# Side-chain swaps in a minibinder against an Elstera plasmid stabilization protein

The starting design was a helical, 91-residue minibinder that sat mainly with its helices 4 and 5 against a plasmid stabilization protein from Elstera cyanobacteriorum. However believable they look, all structures and binding effects here were computed, not measured.

Target sequence: MGLAHRLLIRPVAETDLATLGDYLAARYGETVALGALSKIEHVAALITETPQLGRSLDEILQGIRCFPCGPSLIFYQVTDTAVDIVRVLDARRDWIKLLLSAL

Starting binder: NMSKKEKKKEEKEVIKELKKIFRKNIKKDPKDILNLFIEYLKKRGTKLALKFAKFLEKHPDVFIDQIEYAKRDKDPDKAIESLVKGFFENQ

Predicted complex (target, then binder):
């Protein structure tokens, strides 16, 4: 009854996922790549059901939340109607710079 | 059937205690920390604590990753707060 949020994925985040999938498939094979992408899909669904699970990063960008998935960080925003996946980035990268450049 | 005031009090107590468990055990394997959270919630035994324990048990790989990342966070307490608040706000 209280499922008010849709899951939206920004074009740049779709590119992040495709790049991750291509990298993993080339390096570790398609089974590993699909497994990683499936885990991200599962976490995104959980975030959509429970949008407040991710840590707030308001100090960096108002309204941004972050949730880890394996070596990746899922960055998202929450509106009244949607959870909007902004980026999916490796936790070891300079993701603050990348996050701000994509917005 | 808990009032909104009683639910908020329960949430604050769970946040307080999970932060303590996390800080005391920060050097342990994230899986062990998650198990300590679940053990505390089961011992606490309130309806919401037991539901939260089941929530954590349903998605162990997800919450192991969250705990692992929280250990490296500049403000790890915020990650623990978000986990508890996220669950309780959906109740």

The binder's Phe55, His59 and Val62 gathered around Leu46 on a target helix. Along binder helix 4, Asp65 formed a salt bridge with target Lys39, while Gln66 and Tyr69 lay over target Phe67, Pro68 and Leu73. Binder Asp73 and Lys78 met target Arg55, and Ser82 and Asn90 hydrogen-bonded along the target stretch from Glu49 to Gly54.

Each round made one or more swaps in the working design, meaning the best binder up to that point.

## Helix 4, from target Lys39 to Pro68

In round 1, p.Asp61Gln was predicted to strongly disfavor complex formation relative to the starting design. Both Asp and Gln only grazed target Lys39. Elsewhere, binder Phe63 reached target Leu46, and binder Asn90 lost its hydrogen bond to the target's Glu49 backbone. These small shifts did not account for so large a drop.

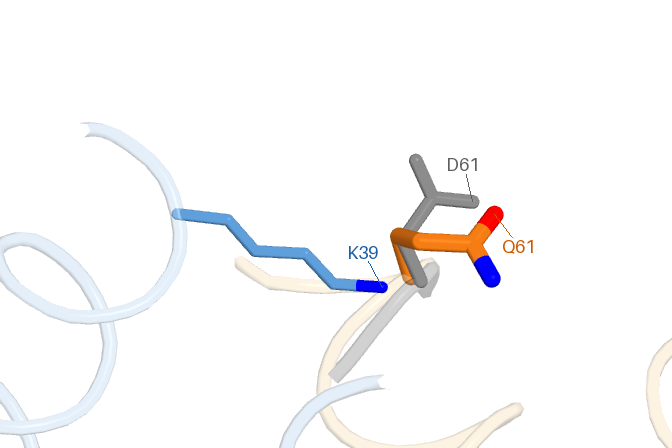
The p.Asp61Gln swap beside target Lys39, with the old side chain gray, the new one orange and target residues blue. Here and below, any dashes link polar atoms that lie close in one sampled model; a bond that most other predictions lack is treated as absent in the text.

Round 2 tried p.Gln66Tyr, which was predicted to bind better and became the working design. Gln66 had touched target Phe67 and hydrogen-bonded to the Leu53 backbone. Tyr gave up that bond in this model but covered both Phe67 and Pro68, and a flat ring probably suited that nonpolar surface. Binder Tyr69 also reached target Cys66, Leu83 met target Leu53, and Lys78 paired with target Glu59.

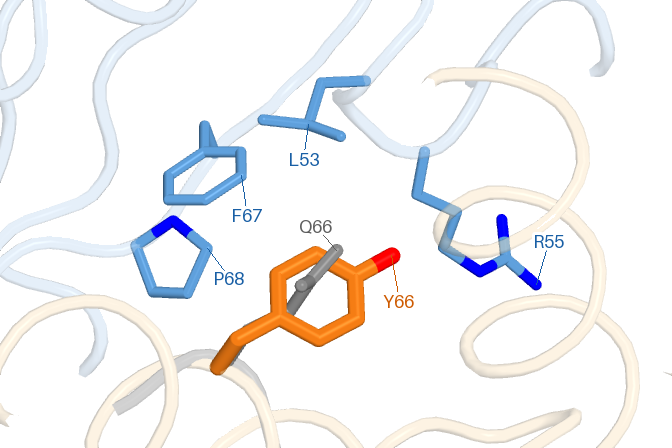
The p.Gln66Tyr swap with target Leu53, Arg55, Phe67 and Pro68.

With p.Asp65Tyr in round 3, the binder ended up binding far worse in the prediction. Asp65 had combined its salt bridge to target Lys39 with a hydrogen bond to the target's Gly70 backbone. Tyr lay against Lys39 and hydrogen-bonded to it, but lost both the charge pairing and the backbone bond. A compact polar group seemed to fit here better than a ring.

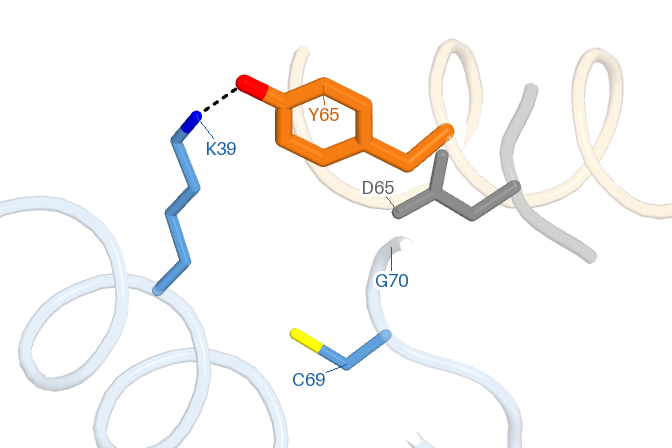
The p.Asp65Tyr swap with target Lys39, Cys69 and Gly70.

## Helices 4 and 5 along the target's Thr50 to Ser56 loop

Round 4 introduced p.Gly86Gln, and a great deal of predicted affinity was lost. Gly86 had skimmed target Thr50, Gln52 and Leu53, whereas the variant could not be placed reliably on the target. My inference is that helix 5 passed too close to this loop to leave room for a long side chain.

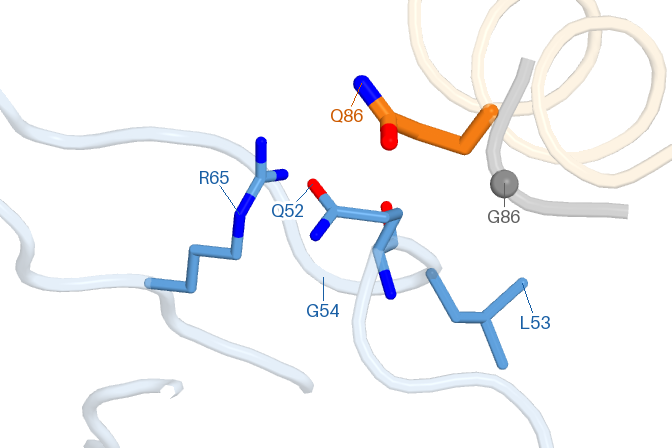
The p.Gly86Gln swap with target Gln52, Leu53, Gly54 and Arg65.

Round 5's p.Tyr69Val + p.Leu83Val was predicted to reduce affinity compared with the working design. Tyr69 had spanned target Cys66, Pro68 and Leu73, but Val reached only Pro68. Val83 kept Leu83's contact with target Leu53. The shrunken footprint at 69 was the likelier cause, though neither swap was tested alone.

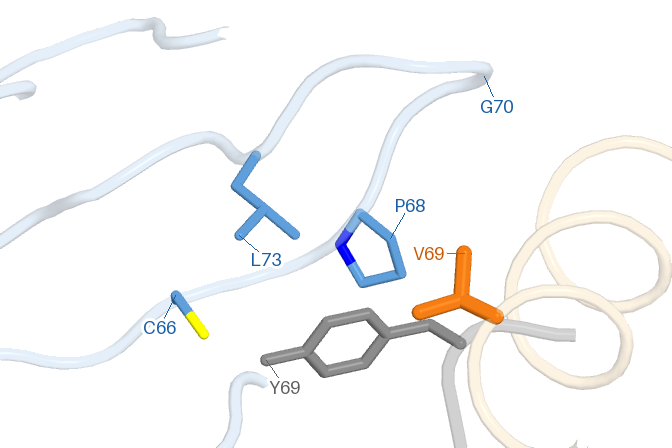
The p.Tyr69Val swap with target Cys66, Pro68, Gly70 and Leu73.

In round 6, p.Ala79Ser + p.Asn90Lys seemed to favor complex formation in the model, and both swaps were carried forward. Ser79, like Ala, just brushed target Arg55. Asn90 had contacted target Thr50 and hydrogen-bonded to the Glu49 backbone, while Lys sat only loosely near them. Binder Ser82 gained a bond to the target's Ser56 backbone. A positive charge near Glu49 may have helped, but the contacts did not clearly explain the gain.

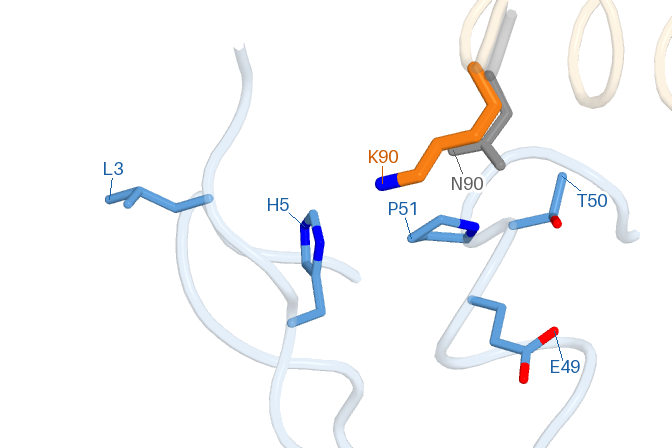
The p.Asn90Lys swap near target Glu49, Thr50 and Pro51.

Round 7's variant, p.Val62Asn + p.Ser82Tyr, was predicted to bind worse than the working design. Val62 had rested on target Val43 and Phe67, and the polar Asn shifted to Leu46. Tyr82 lay across target Arg55 and Ser56 without Ser82's backbone hydrogen bond, and binder Lys78 lost its salt bridge to target Glu59. Either swap could have been responsible.

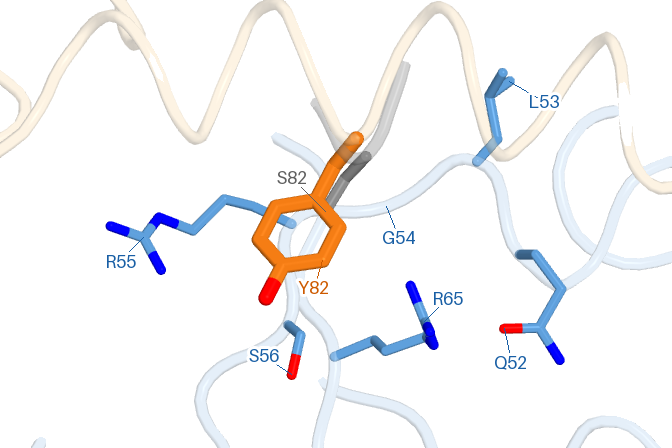
The p.Ser82Tyr swap along the target loop containing Gly54, Arg55 and Ser56.

As for p.Val62Gly + p.Leu83Phe in round 8, the binder again came out weaker in the prediction. Gly62 lost target Val43 and hardly reached Phe67, while Phe83, despite its size, made less contact with target Leu53 than Leu had. Both sites thus lost nonpolar contact, and glycine may also have loosened helix 4.

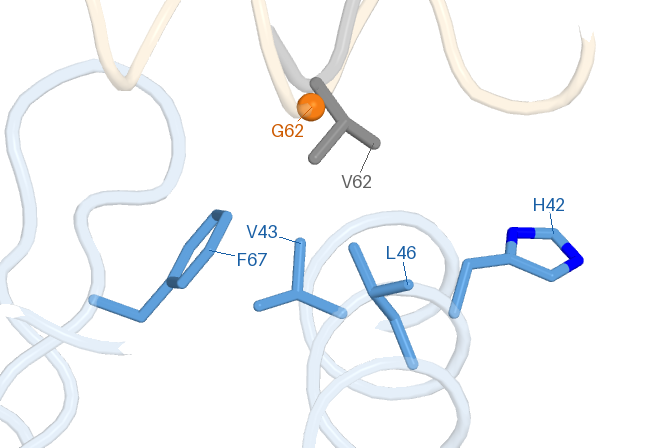
The p.Val62Gly swap with target His42, Val43, Leu46 and Phe67.

## Helix 4 and positions away from the target

Round 9 brought p.Asp61Lys + p.Tyr69Trp, and predicted affinity was neither gained nor lost, so the working design stayed. Lys61 gave up Asp's faint contact with target Lys39. Trp69 kept target Pro68 and Leu73, trading Cys66 for Ala91 and Trp95, so a larger ring apparently had room. Unless the swaps offset each other, a negative charge at 61 was dispensable, which left round 1 unexplained.

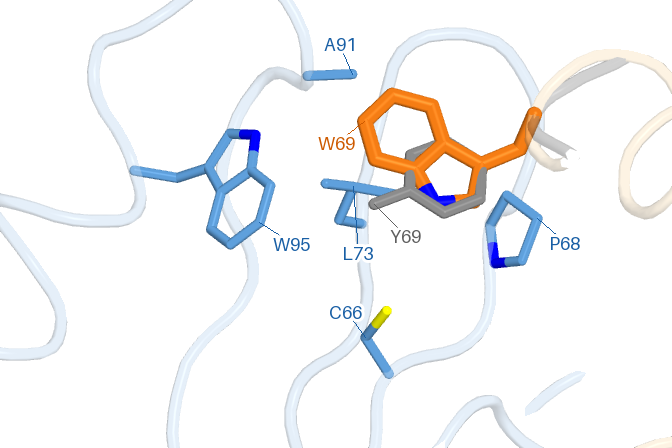
The p.Tyr69Trp swap with target Cys66, Pro68, Leu73, Ala91 and Trp95.

In round 10, p.Glu68Ala was predicted to preserve affinity and was not kept. Although it belonged to helix 4, this binder position made no lasting target contact as either Glu or Ala. Binder Phe63 and Leu83 slipped off target Leu53 at no evident cost, a reason not to overread individual contacts.

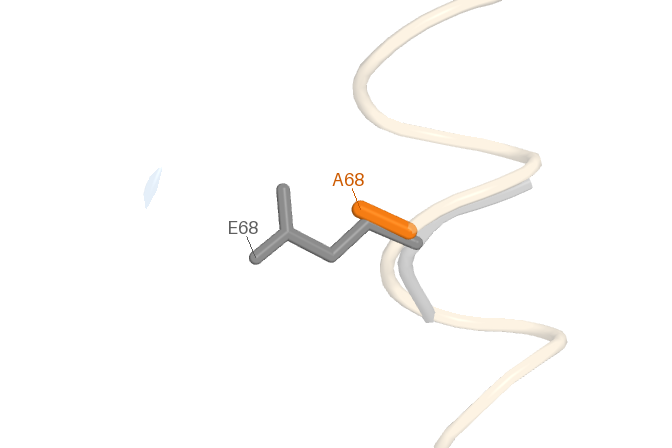
The p.Glu68Ala swap, with no target residue near enough to draw.

Round 11's p.Glu10Leu seemed to leave modelled complex formation unaffected and was also set aside. The position lay on binder helix 1, and neither side chain engaged the target, so the added hydrophobic surface had nothing there to cover.

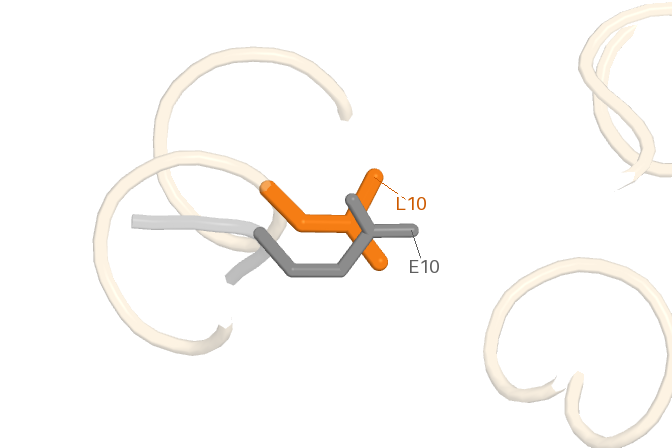
The p.Glu10Leu swap, with no target residue within drawing range.

According to the prediction, round 12's p.Lys5Glu + p.Tyr66Phe bound about as well as the working design, which was retained. Position 5 stayed clear of the target with either charge. Tyr66 had by then acquired a hydrogen bond to the target's Leu53 backbone. Phe lacked it but still covered Phe67 and Pro68, suggesting that the ring mattered more than the hydroxyl.

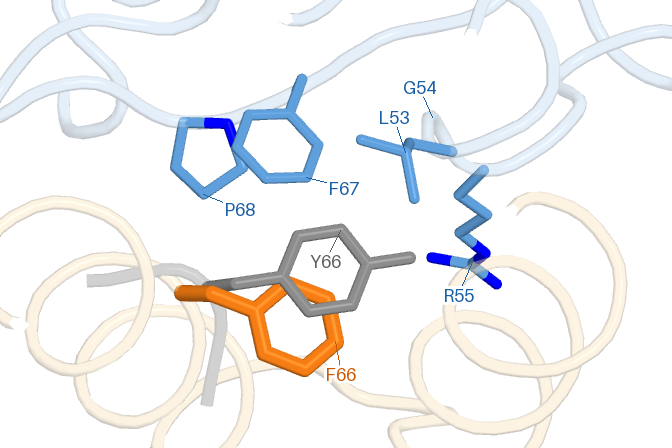
The p.Tyr66Phe swap with target Leu53, Gly54, Arg55, Phe67 and Pro68.

With p.Val62Lys + p.Tyr69Phe in round 13, the binder ended up with better predicted binding, and this became the working design. Lys62 left target Phe67 and stretched across His42, Val43 and Leu46, plausibly using its hydrocarbon stem as a nonpolar surface. Phe69 kept target Cys66, Pro68 and Leu73 and added Arg55. Binder Phe63 now covered Phe67, while Asp65 met target Pro68 and lost its Lys39 salt bridge, so that bridge was apparently not essential. The credit could not be divided between the swaps.

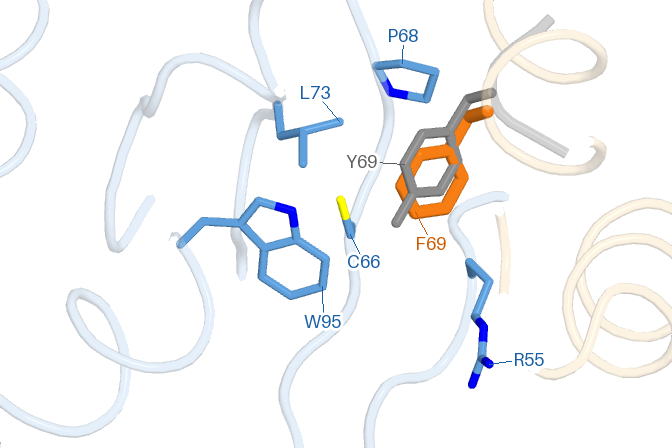
The p.Tyr69Phe swap with target Arg55, Cys66, Pro68, Leu73 and Trp95.

## Around target Leu53 and Arg55

Round 14 made p.Asp75His + p.Ser79Ile, and much predicted affinity was lost. His75, like Asp, only grazed target Arg55, but Ile79 pressed against it where Ser had merely brushed it. Binder Phe63, Asp65 and Tyr66 lost contact with target Phe67, Pro68 and Gly54, respectively. Bulk at 79 may have shifted the binder, although removing an acid near Arg55 could also have hurt.

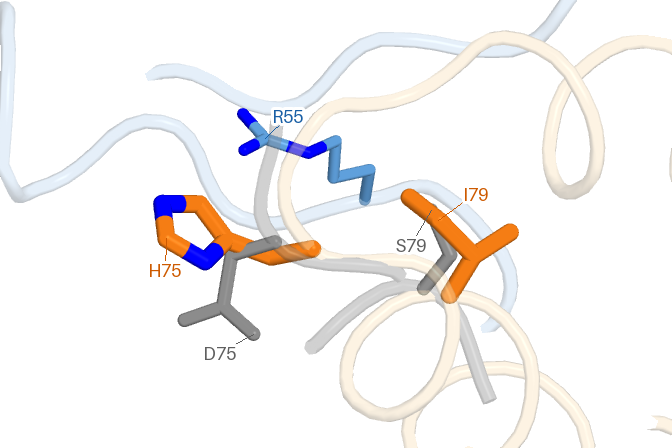
The p.Asp75His and p.Ser79Ile swaps beside target Arg55.

In round 15, p.Ser82Ile was predicted to reduce affinity sharply. Ser82 had nestled against target Arg55 and hydrogen-bonded to the Ser56 backbone; with Ile, no trustworthy arrangement of the complex emerged. Ile is bulkier and has no hydroxyl. Together with the Tyr variant of round 7, this suggested a need for something small and polar.

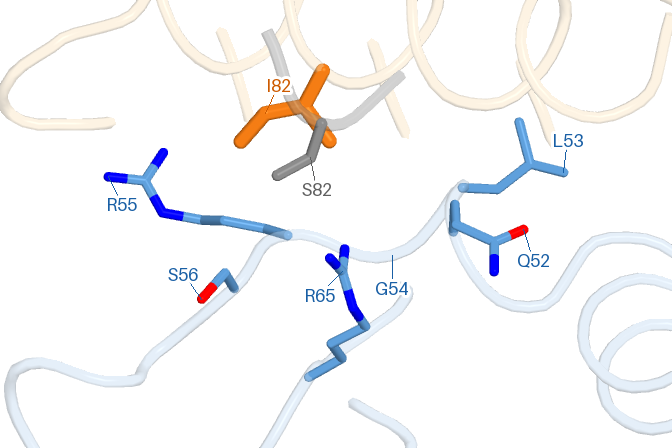
The p.Ser82Ile swap along the target loop containing Gly54, Arg55 and Ser56.

Round 16's p.Phe87Tyr appeared to leave predicted complex formation unchanged and was not adopted. Both rings made only glancing contact with target Thr50 and Leu53, and the added hydroxyl found no partner on the target.

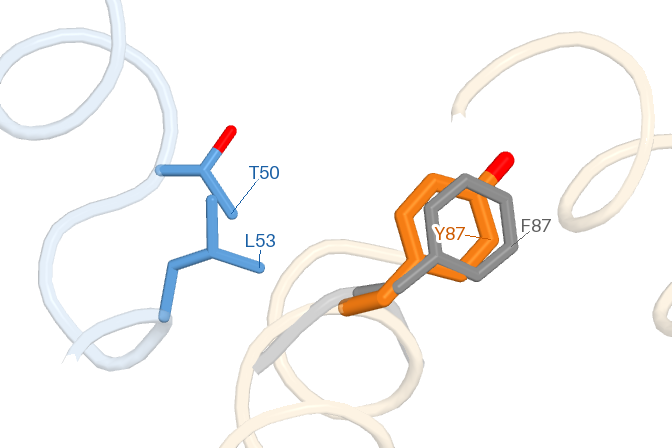
The p.Phe87Tyr swap with target Thr50 and Leu53.

Round 17's p.Asp73Trp + p.Ser79Gln was predicted to bind far worse than the working design. Trp73 exchanged Asp's salt bridge with target Arg55 for contact with target Trp95 and Ile96. Gln79 leaned on Arg55, as Ile had, while binder Phe69 and Ser82 no longer lay against it. The lost charge pair, crowding at 79, or both may have disturbed the fit around this arginine.

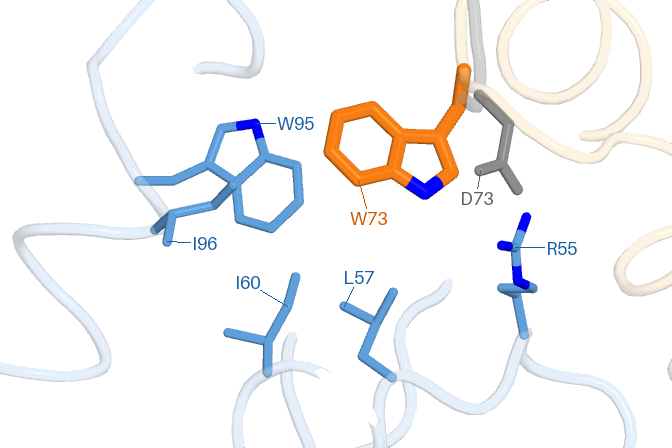
The p.Asp73Trp swap with target Arg55, Leu57, Ile60, Trp95 and Ile96.

## Helix 4 over target Phe67 and Pro68

As for p.Tyr66Lys + p.Phe69Leu in round 18, modelled binding ended up far worse. The original rings had together covered target Gly54, Arg55, Cys66, Phe67, Pro68 and Leu73. Without them the variant had no dependable placement, so new contacts could not be read. Removing both aromatics probably stripped out the center of the interface.

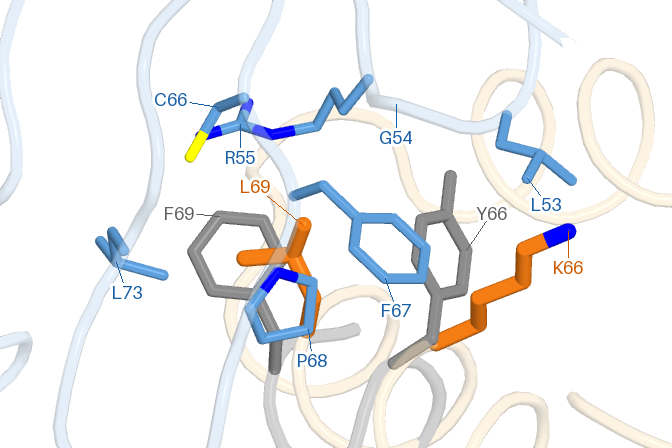
The p.Tyr66Lys and p.Phe69Leu swaps with target Arg55, Cys66, Phe67, Pro68 and Leu73.

In round 19, p.Tyr66Arg cost the binder predicted affinity. Arg kept target Phe67, touched Arg55 and hydrogen-bonded to the Leu53 backbone, but lost Tyr's contacts with Gly54 and Pro68. Binder Ser82 also lost its hold on target Arg55 and Ser56. As with the original Gln, a backbone bond seemed a poor substitute for a ring over Pro68, and a positive charge beside Arg55 may have added to the cost.

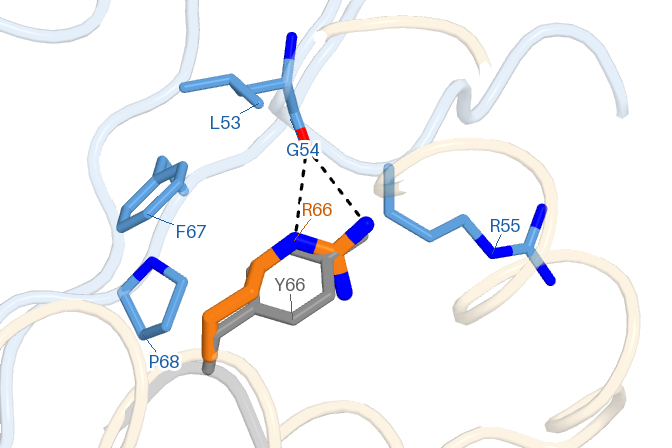
The p.Tyr66Arg swap with target Leu53, Gly54, Arg55, Phe67 and Pro68.

## What this target wants from a binder

The best design overall came from round 13 and carried p.Val62Lys + p.Gln66Tyr + p.Tyr69Phe + p.Ala79Ser + p.Asn90Lys. It was predicted to bind far better than the start, with a confidently modelled interface.

Final binder: NMSKKEKKKEEKEVIKELKKIFRKNIKKDPKDILNLFIEYLKKRGTKLALKFAKFLEKHPDKFIDYIEFAKRDKDPDKSIESLVKGFFEKQ

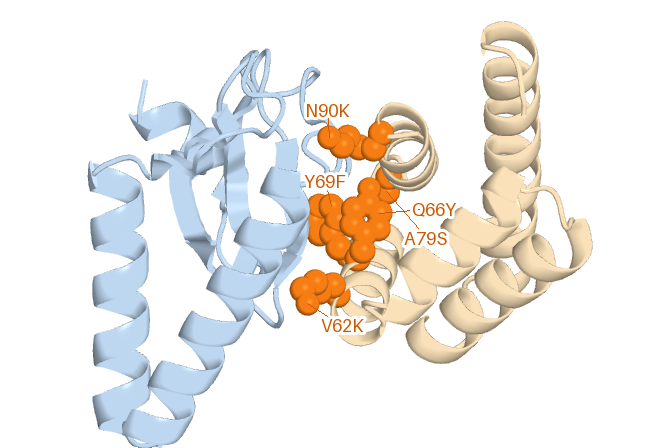
The whole final complex, with the target pale blue, the binder pale orange and side chains that differ from the start as orange spheres.

The predictions favored aromatic rings at binder positions 66 and 69, covering the target surface around Phe67, Pro68 and Leu73. Tyr or Phe served at 66, and Phe, Tyr or apparently Trp at 69. Binder Phe55, His59, Phe63 and Leu83 added contact around target Leu46 and Leu53. Lys62 against the target helix and Lys90 near target Glu49 each belonged to a favorable pair of swaps, without being tested alone.

Elsewhere the predictions favored small side chains: Asp65 by the target's Gly70 backbone, Ser82 by its Ser56 backbone, Gly86 against its loop, and probably Ser79 and Asp73 around its Arg55. Binder positions 5, 10, 68 and 87 offered little with the swaps tried. The changes to avoid, on these predictions, were removing the central rings, putting Gln at 61, and adding bulk at 65, 82, 86 and probably 79.